The target was a bacterial YlxR family protein: MAKARRTPVRTCVACRQEAGKGELIRLVRTRDGAVTLDRTGRASGRGAYVHADGACLEVARKKRSIERALRAGMPPELWSEIGA

The starting binder was a nanobody, numbered sequentially along its chain: QVQLVESGGGLVQPGGSLRLSCAASGSITSFDLMGWYRQAPGEQRESVASMREDGMEVYADSVKGRFTISRDNAKNTVALQMNSLKPEDTAVYYCHALSFVGDPPEKYWGQGTQVTVSS

Structure prediction before any mutation:
Amino acid sequence: MAKARRTPVRTCVACRQEAGKGELIRLVRTRDGAVTLDRTGRASGRGAYVHADGACLEVARKKRSIERALRAGMPPELWSEIGA
Amino acid sequence: QVQLVESGGGLVQPGGSLRLSCAASGSITSFDLMGWYRQAPGEQRESVASMREDGMEVYADSVKGRFTISRDNAKNTVALQMNSLKPEDTAVYYCHALSFVGDPPEKYWGQGTQVTVSS
Repeated sequence: MAKARRTPVRTCVACRQEAGKGELIRLVRTRDGAVTLDRTGRASGRGAYVHADGACLEVARKKRSIERALRAGMPPELWSEIGA
Repeated sequence: QVQLVESGGGLVQPGGSLRLSCAASGSITSFDLMGWYRQAPGEQRESVASMREDGMEVYADSVKGRFTISRDNAKNTVALQMNSLKPEDTAVYYCHALSFVGDPPEKYWGQGTQVTVSS
């Protein structure tokens, strides 16, 4: 790959397919090690991305894909917040 | 094996309602997730709504407040109540189910039912 894309893309941790950032939910690990939902896409820190799709969310939950990507625990209540 | 059969599609005027149903039959006794996708001509298939076996629901933003998903886990059925329908909801609606019995997880699709919202 010779240069960066004009449109930002990220990879869904569940299905492993690329998508535009606007199609994906971003989870971010804060400095204190907590994982939070980044609704703006502008929170500081490394993010993990997943489709706003029940199947991708369930795969990520069962396989602990977000926890692995962020090396941090996923608060159980956060799954309900994402589905809201 | 596993078969998903949709019903309830049809033609309705804007503002109308439809109820889609999907019954699963075959060797699998429960699904981790059941739900609905839709695809309009020339567009990518998109998630509409899904429900986990434990009752957690996920909806597309475009249908929140208008569509309601429900499941009967004992009968392996899932339904979608669609209210306040708009022309933009016109699509083929597909039943979907996900099982973690296998690895990788097994995905099942119905053949689809047409929903048309038009004057």

No binding was measured; every structure and effect described here is a prediction.

Mutant 1 combined L33M in the binder's CDR1 with F100W in CDR3. L33 had rested against target G54 and A55, and F100 against target E58, V59 and K62. In silico, affinity fell far below that of the running best, the starting design. The binder could not be placed reliably, and the more flexible methionine, the larger indole or both may have been responsible.

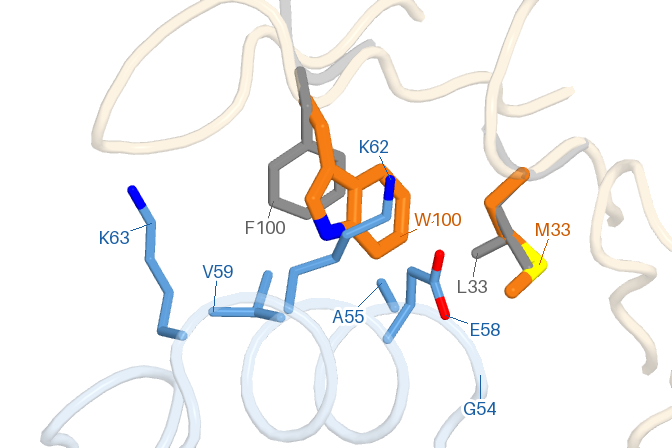
L33M and F100W overlaid on the earlier pose near target G54, A55, E58, V59, K62 and K63, with old side chains gray, new ones orange and target residues blue. These views use one predicted model apiece and draw its polar contacts as dashes; a bond that most other predictions lack is treated as absent in the text.

Mutant 2 carried F100Y alone, adding a hydroxyl to the ring that lay against target E58, V59 and K62. This was likely a major setback. No dependable binding mode emerged. The spot, formed by a valine and the aliphatic stems of charged residues, may have had little tolerance for a polar tip.

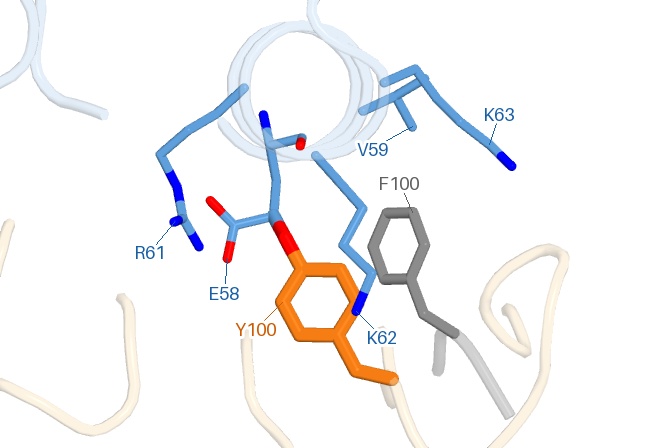
F100Y beside target E58, V59, R61, K62 and K63.

Mutant 3 paired F100Y with S50R in CDR2, where the serine had only grazed target G54. Compared with the running best, it showed a large loss of predicted affinity. Its placement was uncertain. Since F100Y had already done as much alone, the arginine evidently offered no rescue.

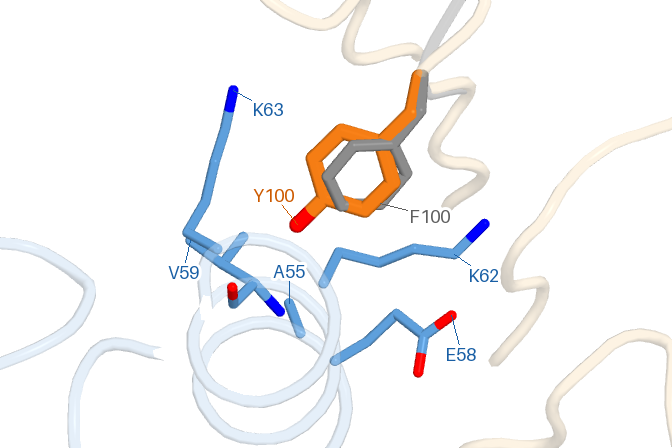
F100Y overlaid on the earlier pose, with target A55, E58, V59, K62 and K63.

Mutant 4 introduced V58P in CDR2, replacing a valine that leaned on target G54 and L57. The short version: likely much worse binding. The model settled on no trustworthy arrangement. Proline lacks a backbone NH and restricts the chain, so it may have distorted the strand facing this helix.

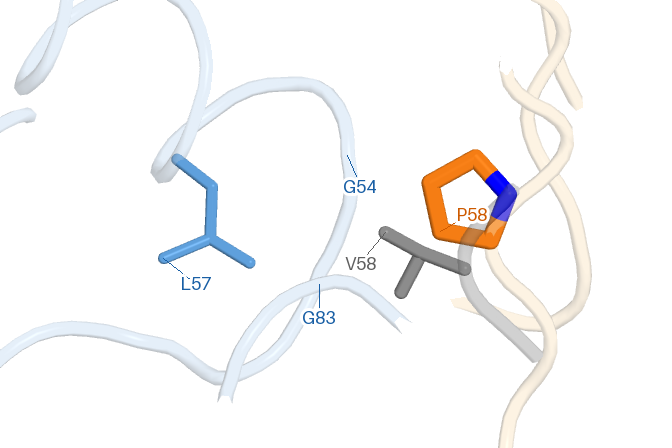
V58P near target G54, L57 and G83.

Mutant 5 made S50T, at the binder's slight contact with target G54, and F100Q, at the ring covering target E58, V59 and K62. Together they greatly weakened modelled binding and left the docking unresolved. Trading a hydrophobic ring for a polar amide was a plausible cause, although the threonine's share was unknown.

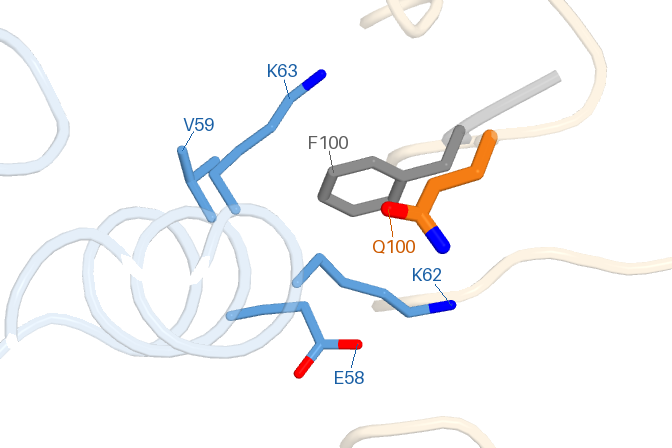
F100Q overlaid on the earlier pose, facing target E58, V59, K62 and K63.

Mutant 6 reduced the same ring over target E58, V59 and K62 to a serine, F100S. With this substitution, predicted binding went sharply down. Again there was no reliable complex to inspect. Taken with F100Y, the result suggested that the position needed both bulk and a nonpolar surface.

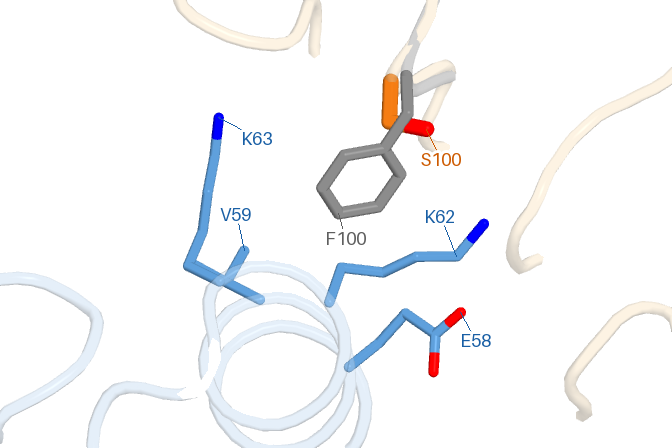
F100S overlaid on the earlier pose, with target E58, V59, K62 and K63.

Mutant 7 joined D32I in CDR1 to S50R. Binder D32 had formed a salt bridge with target K62 while sitting near the like-charged target E58, and S50 had brushed target G54. In silico, affinity declined steeply relative to the running best. No convincing pose was found. Isoleucine could not keep the salt bridge, and arginine may have crowded the interface, but the effects could not be separated.

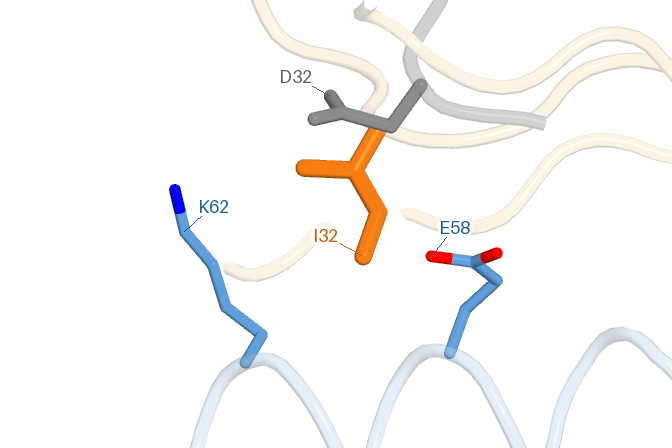
D32I next to target E58 and K62.

Mutant 8 carried D32G and, in CDR2, M56V. The aspartate had paired with target K62, while the methionine only just reached target W79 and S80. The pair was likely a setback, and its binding geometry was uncertain. Both substitutions shortened a side chain, so the lost charge, the lost reach or a looser CDR1 could have contributed.

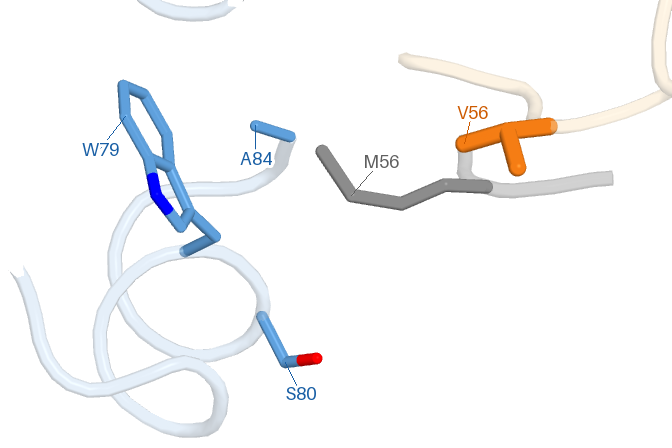
M56V near target W79, S80 and A84.

Mutant 9 made R52S in CDR2. The arginine had lain against target E58 and R61, forming a salt bridge with the former but bringing a like charge close to the latter. Compared with the running best, the mutant showed a gain in predicted affinity, and R52S was carried forward.

The serine hydrogen-bonded to target R61, and binder D54 gained a salt bridge to that arginine, though it also came near target E58. Binder L33 moved from target G54 toward E58, which binder L98 no longer touched. Removing a bulky positive group probably turned R61 from a source of repulsion into a partner.

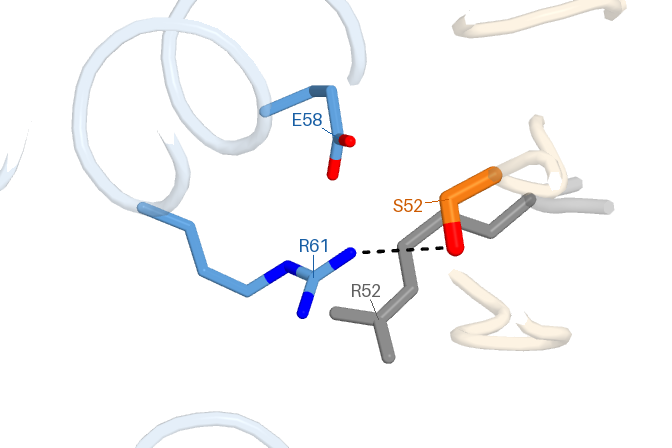
R52S with target E58 and R61.

Mutant 10 introduced M56F, where the binder's methionine now lay against target R61 and W79. The short version: likely better binding, so M56F joined the running best. The phenylalanine kept those contacts and extended to target G83. A broad, rigid ring probably filled the space between the arginine and the tryptophan better than a flexible chain.

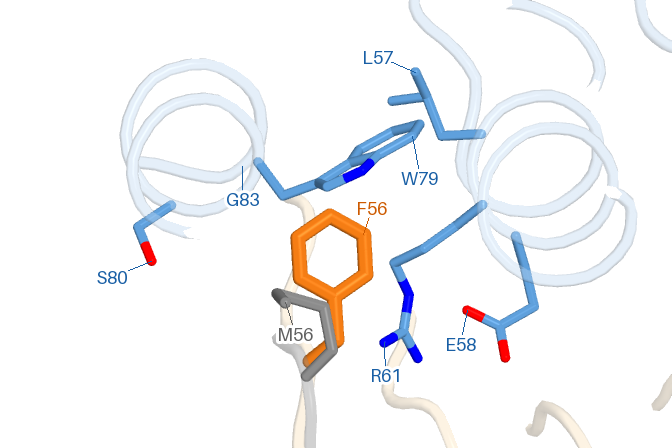
M56F among target L57, E58, R61, W79, S80 and G83.

Mutant 11 combined L33F with E57I in CDR2. Binder L33 had been touching target A55 and E58, and binder E57 had skimmed target G83. The substitutions strengthened modelled binding, and both were kept.

F33 covered target G54 as well as A55 and E58, and I57 made a backbone-to-backbone hydrogen bond with target A84. New hydrogen bonds ran from binder Y37 to the target A55 backbone and from binder S52 to target E58. Binder F100 reached target K63, while binder K64 lost touch with target A84. The interface seemed to have settled more snugly, but neither substitution could be credited alone.

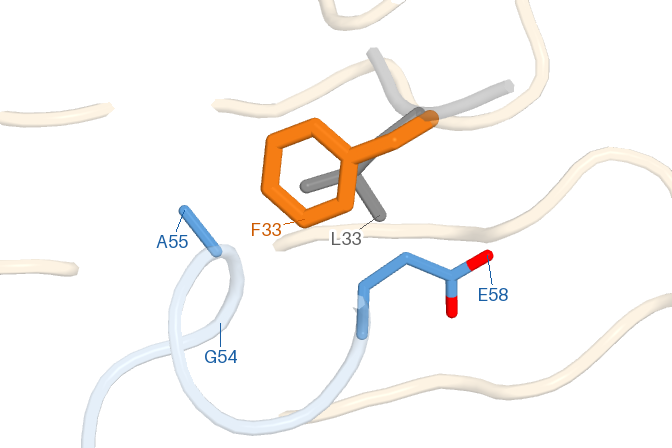
L33F against target G54, A55 and E58.

Mutant 12 made D103F in CDR3, replacing the aspartate that formed a salt bridge with target K63. Predicted binding went far down. The phenylalanine found no lasting contact, and the links from binder S52 to target E58 and from binder F56 to target G83 disappeared. The charge pair had probably anchored this edge in a way that a hydrophobic ring could not.

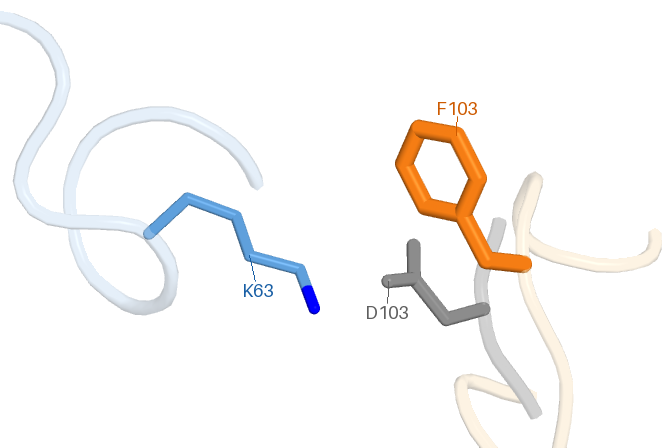
D103F and target K63.

Mutant 13 carried F33V and D54S. Binder F33 had covered target G54, A55 and E58, and binder D54 had paired with target R61. In silico, affinity dropped far below the running best. The binder had no well-defined placement. Hydrophobic surface and a charge partner were removed together, and either loss may have mattered.

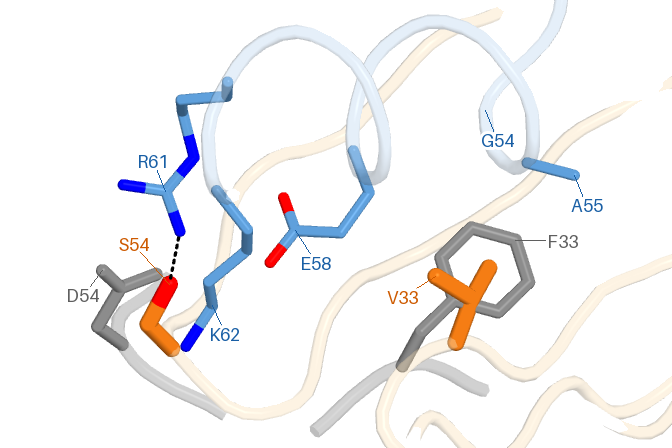
F33V and D54S with target G54, A55, E58, R61 and K62.

Mutant 14 made F56V, at the ring lying against target R61, W79 and G83. This was likely a serious setback. Valine touched only R61, the binder shifted, and its S52 lost the hydrogen bond to target E58. Set beside methionine and phenylalanine, valine appeared too short to reach W79.

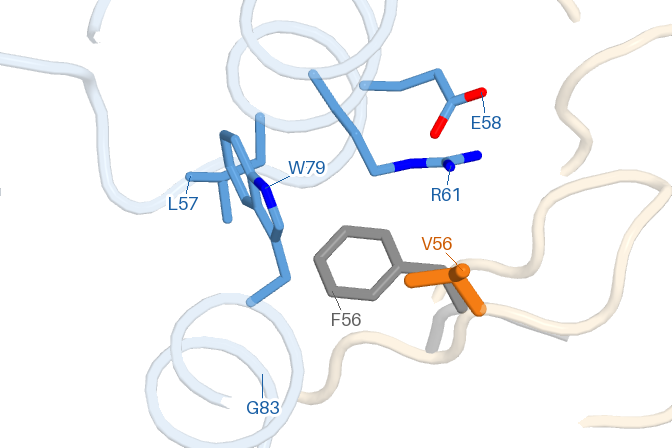
F56V near target L57, E58, R61, W79 and G83.

Mutant 15 introduced S52E, where the binder's serine had hydrogen-bonded to target E58 and R61. Compared with the running best, it showed a large loss of computed affinity. The binder docked differently, with the glutamate forming salt bridges to target R16 and R68. At the original site it would probably have been crowded and repelled by target E58. As both arginine and glutamate trailed serine, a small neutral residue seemed best suited between these opposite charges.

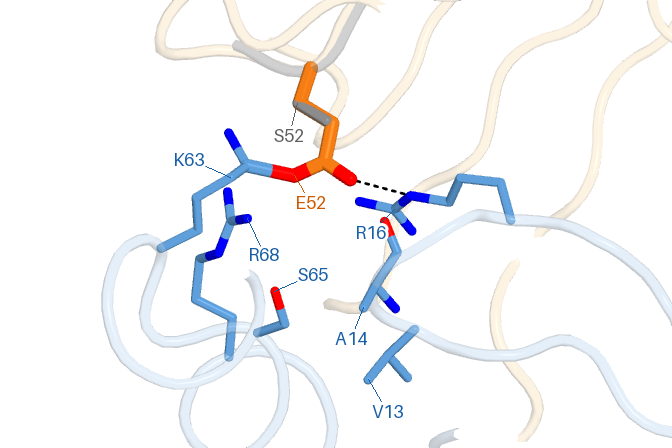
S52E with the models superimposed, showing target V13, A14, R16, K63, S65 and R68.

Mutant 16 made V58Y, at the valine resting on target G54 and L57. The short version: likely better binding, and V58Y was carried forward. Tyrosine retained those contacts, spread onto target A52, D53 and G83, and hydrogen-bonded to the A52 backbone. Its neighbor, binder Y59, gained a backbone-to-backbone hydrogen bond with target G83. Small target residues probably left room for the ring, and the exposed backbone gave its hydroxyl a partner.

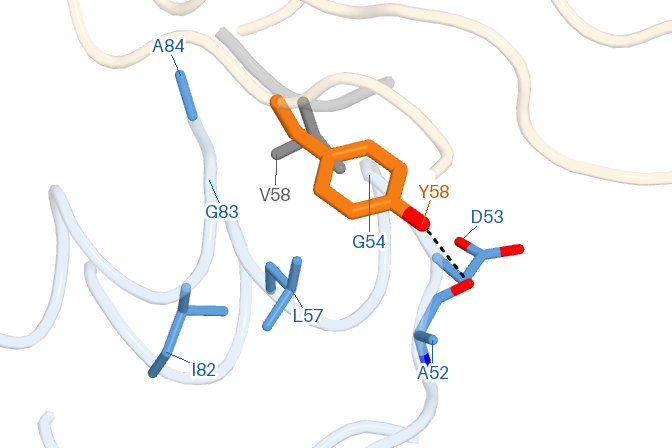
V58Y among target A52, D53, G54, L57, I82, G83 and A84.

Mutant 17 carried F33L, restoring leucine where the ring had covered target G54, A55 and E58. This left modelled binding about as it was, and F33 stayed. Leucine touched only E58, and binder S52 lost its hydrogen bond to that residue. The salt bridge with target K62 passed from binder D32 to binder D54, perhaps in compensation. The ring thus appeared dispensable here, hinting that E57I had contributed to the gain in mutant 11.

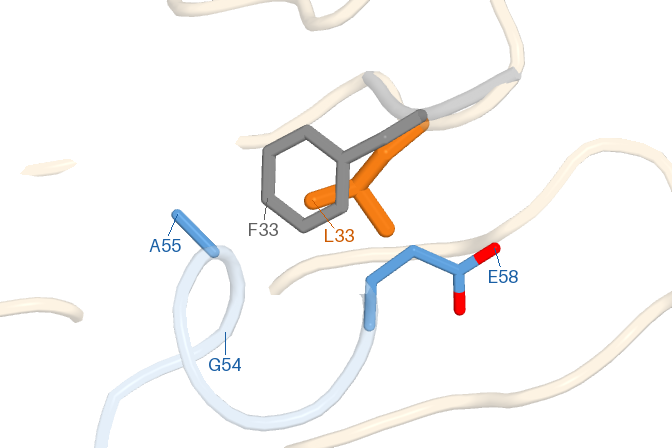
F33L beside target G54, A55 and E58.

Mutant 18 combined Y58R with D103E. Binder Y58 had spanned target A52, D53, G54, L57 and G83, and binder D103 had paired with target K63. With these substitutions, predicted binding went sharply down. No credible pose remained. Replacing the close-fitting ring with a charged chain seemed the likelier cause, but the longer acid at 103 was not tested alone.

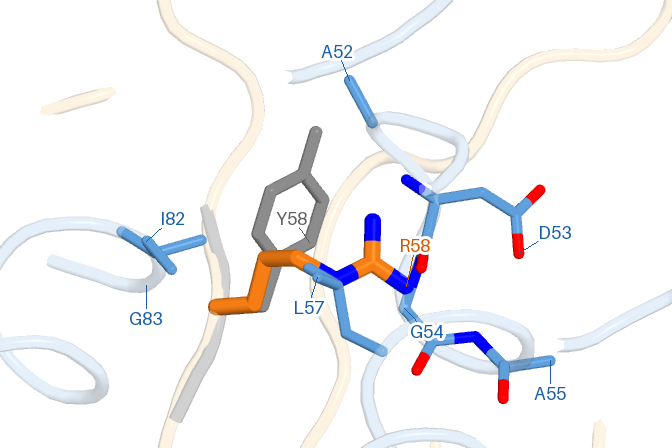
Y58R overlaid on the earlier pose, with target A52, D53, G54, A55, L57, I82 and G83.

Mutant 19 paired F33V with F56I. Binder F33 had lain against target G54, A55 and E58, and binder F56 against target L57, R61, W79 and G83. In silico, affinity declined greatly relative to the running best. V33 reached only target E58 and I56 only target R61. Binder D32 lost its salt bridge, and binder Y37 and S52 lost their hydrogen bonds to target A55 and E58. The retreat from W79 echoed F56V, although the valine at 33 may have shared the blame.

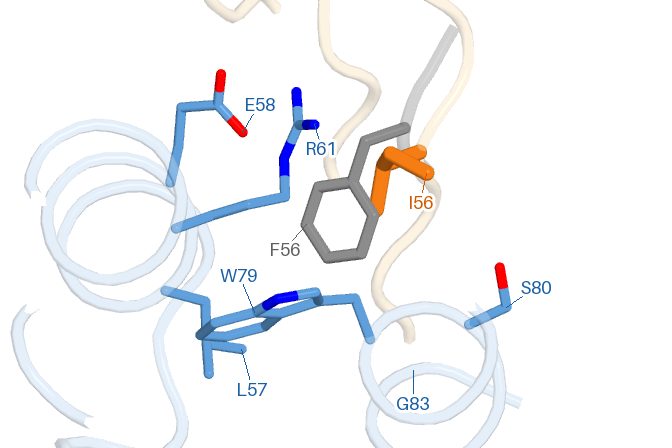
F56I near target L57, E58, R61, W79, S80 and G83.

The best design overall was mutant 16, carrying L33F, R52S, M56F, E57I and V58Y. It had a confidently modelled interface and was predicted to bind far better than the start.

Its sequence was: QVQLVESGGGLVQPGGSLRLSCAASGSITSFDFMGWYRQAPGEQRESVASMSEDGFIYYADSVKGRFTISRDNAKNTVALQMNSLKPEDTAVYYCHALSFVGDPPEKYWGQGTQVTVSS

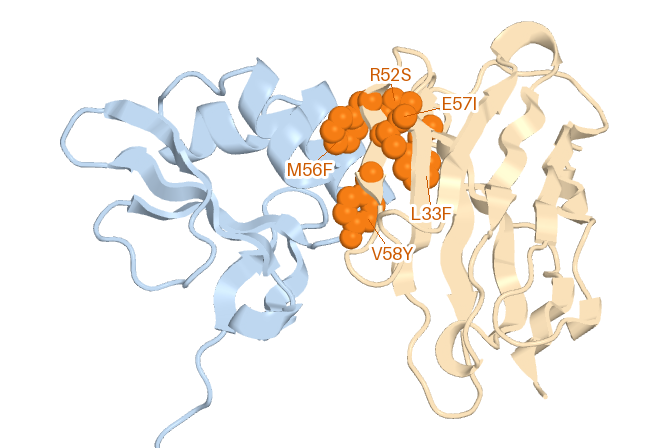
The final complex, with the target pale blue, the binder pale orange and the side chains that differ from the start as orange spheres.

Overall, the predictions favored aromatic side chains laid along the target's helices. Binder position 100 called for phenylalanine over target E58, V59, K62 and K63. Position 56 did best with phenylalanine reaching target R61, W79 and G83, and position 58 with tyrosine covering the stretch from target A52 to L57. Position 33 accepted phenylalanine or leucine.

Around these, the models favored a small, neutral hydrogen-bonding residue at binder position 52, between target E58 and R61. Binder aspartates 32, 54 and 103 paired with target K62, R61 and K63, respectively, though only D103 was tested alone. Framework Y37 and S47 supported the interface near target D53 throughout the move from first to final design.

The predictions argued against long charged side chains at binder position 52, short branched ones at 56, proline at 58, polar groups at 100 and a hydrophobic ring in place of the acid at 103. Valine at 33, arginine at 58 and changes at 32, 50 or 54 fared poorly only in combinations, so the case against them was less certain.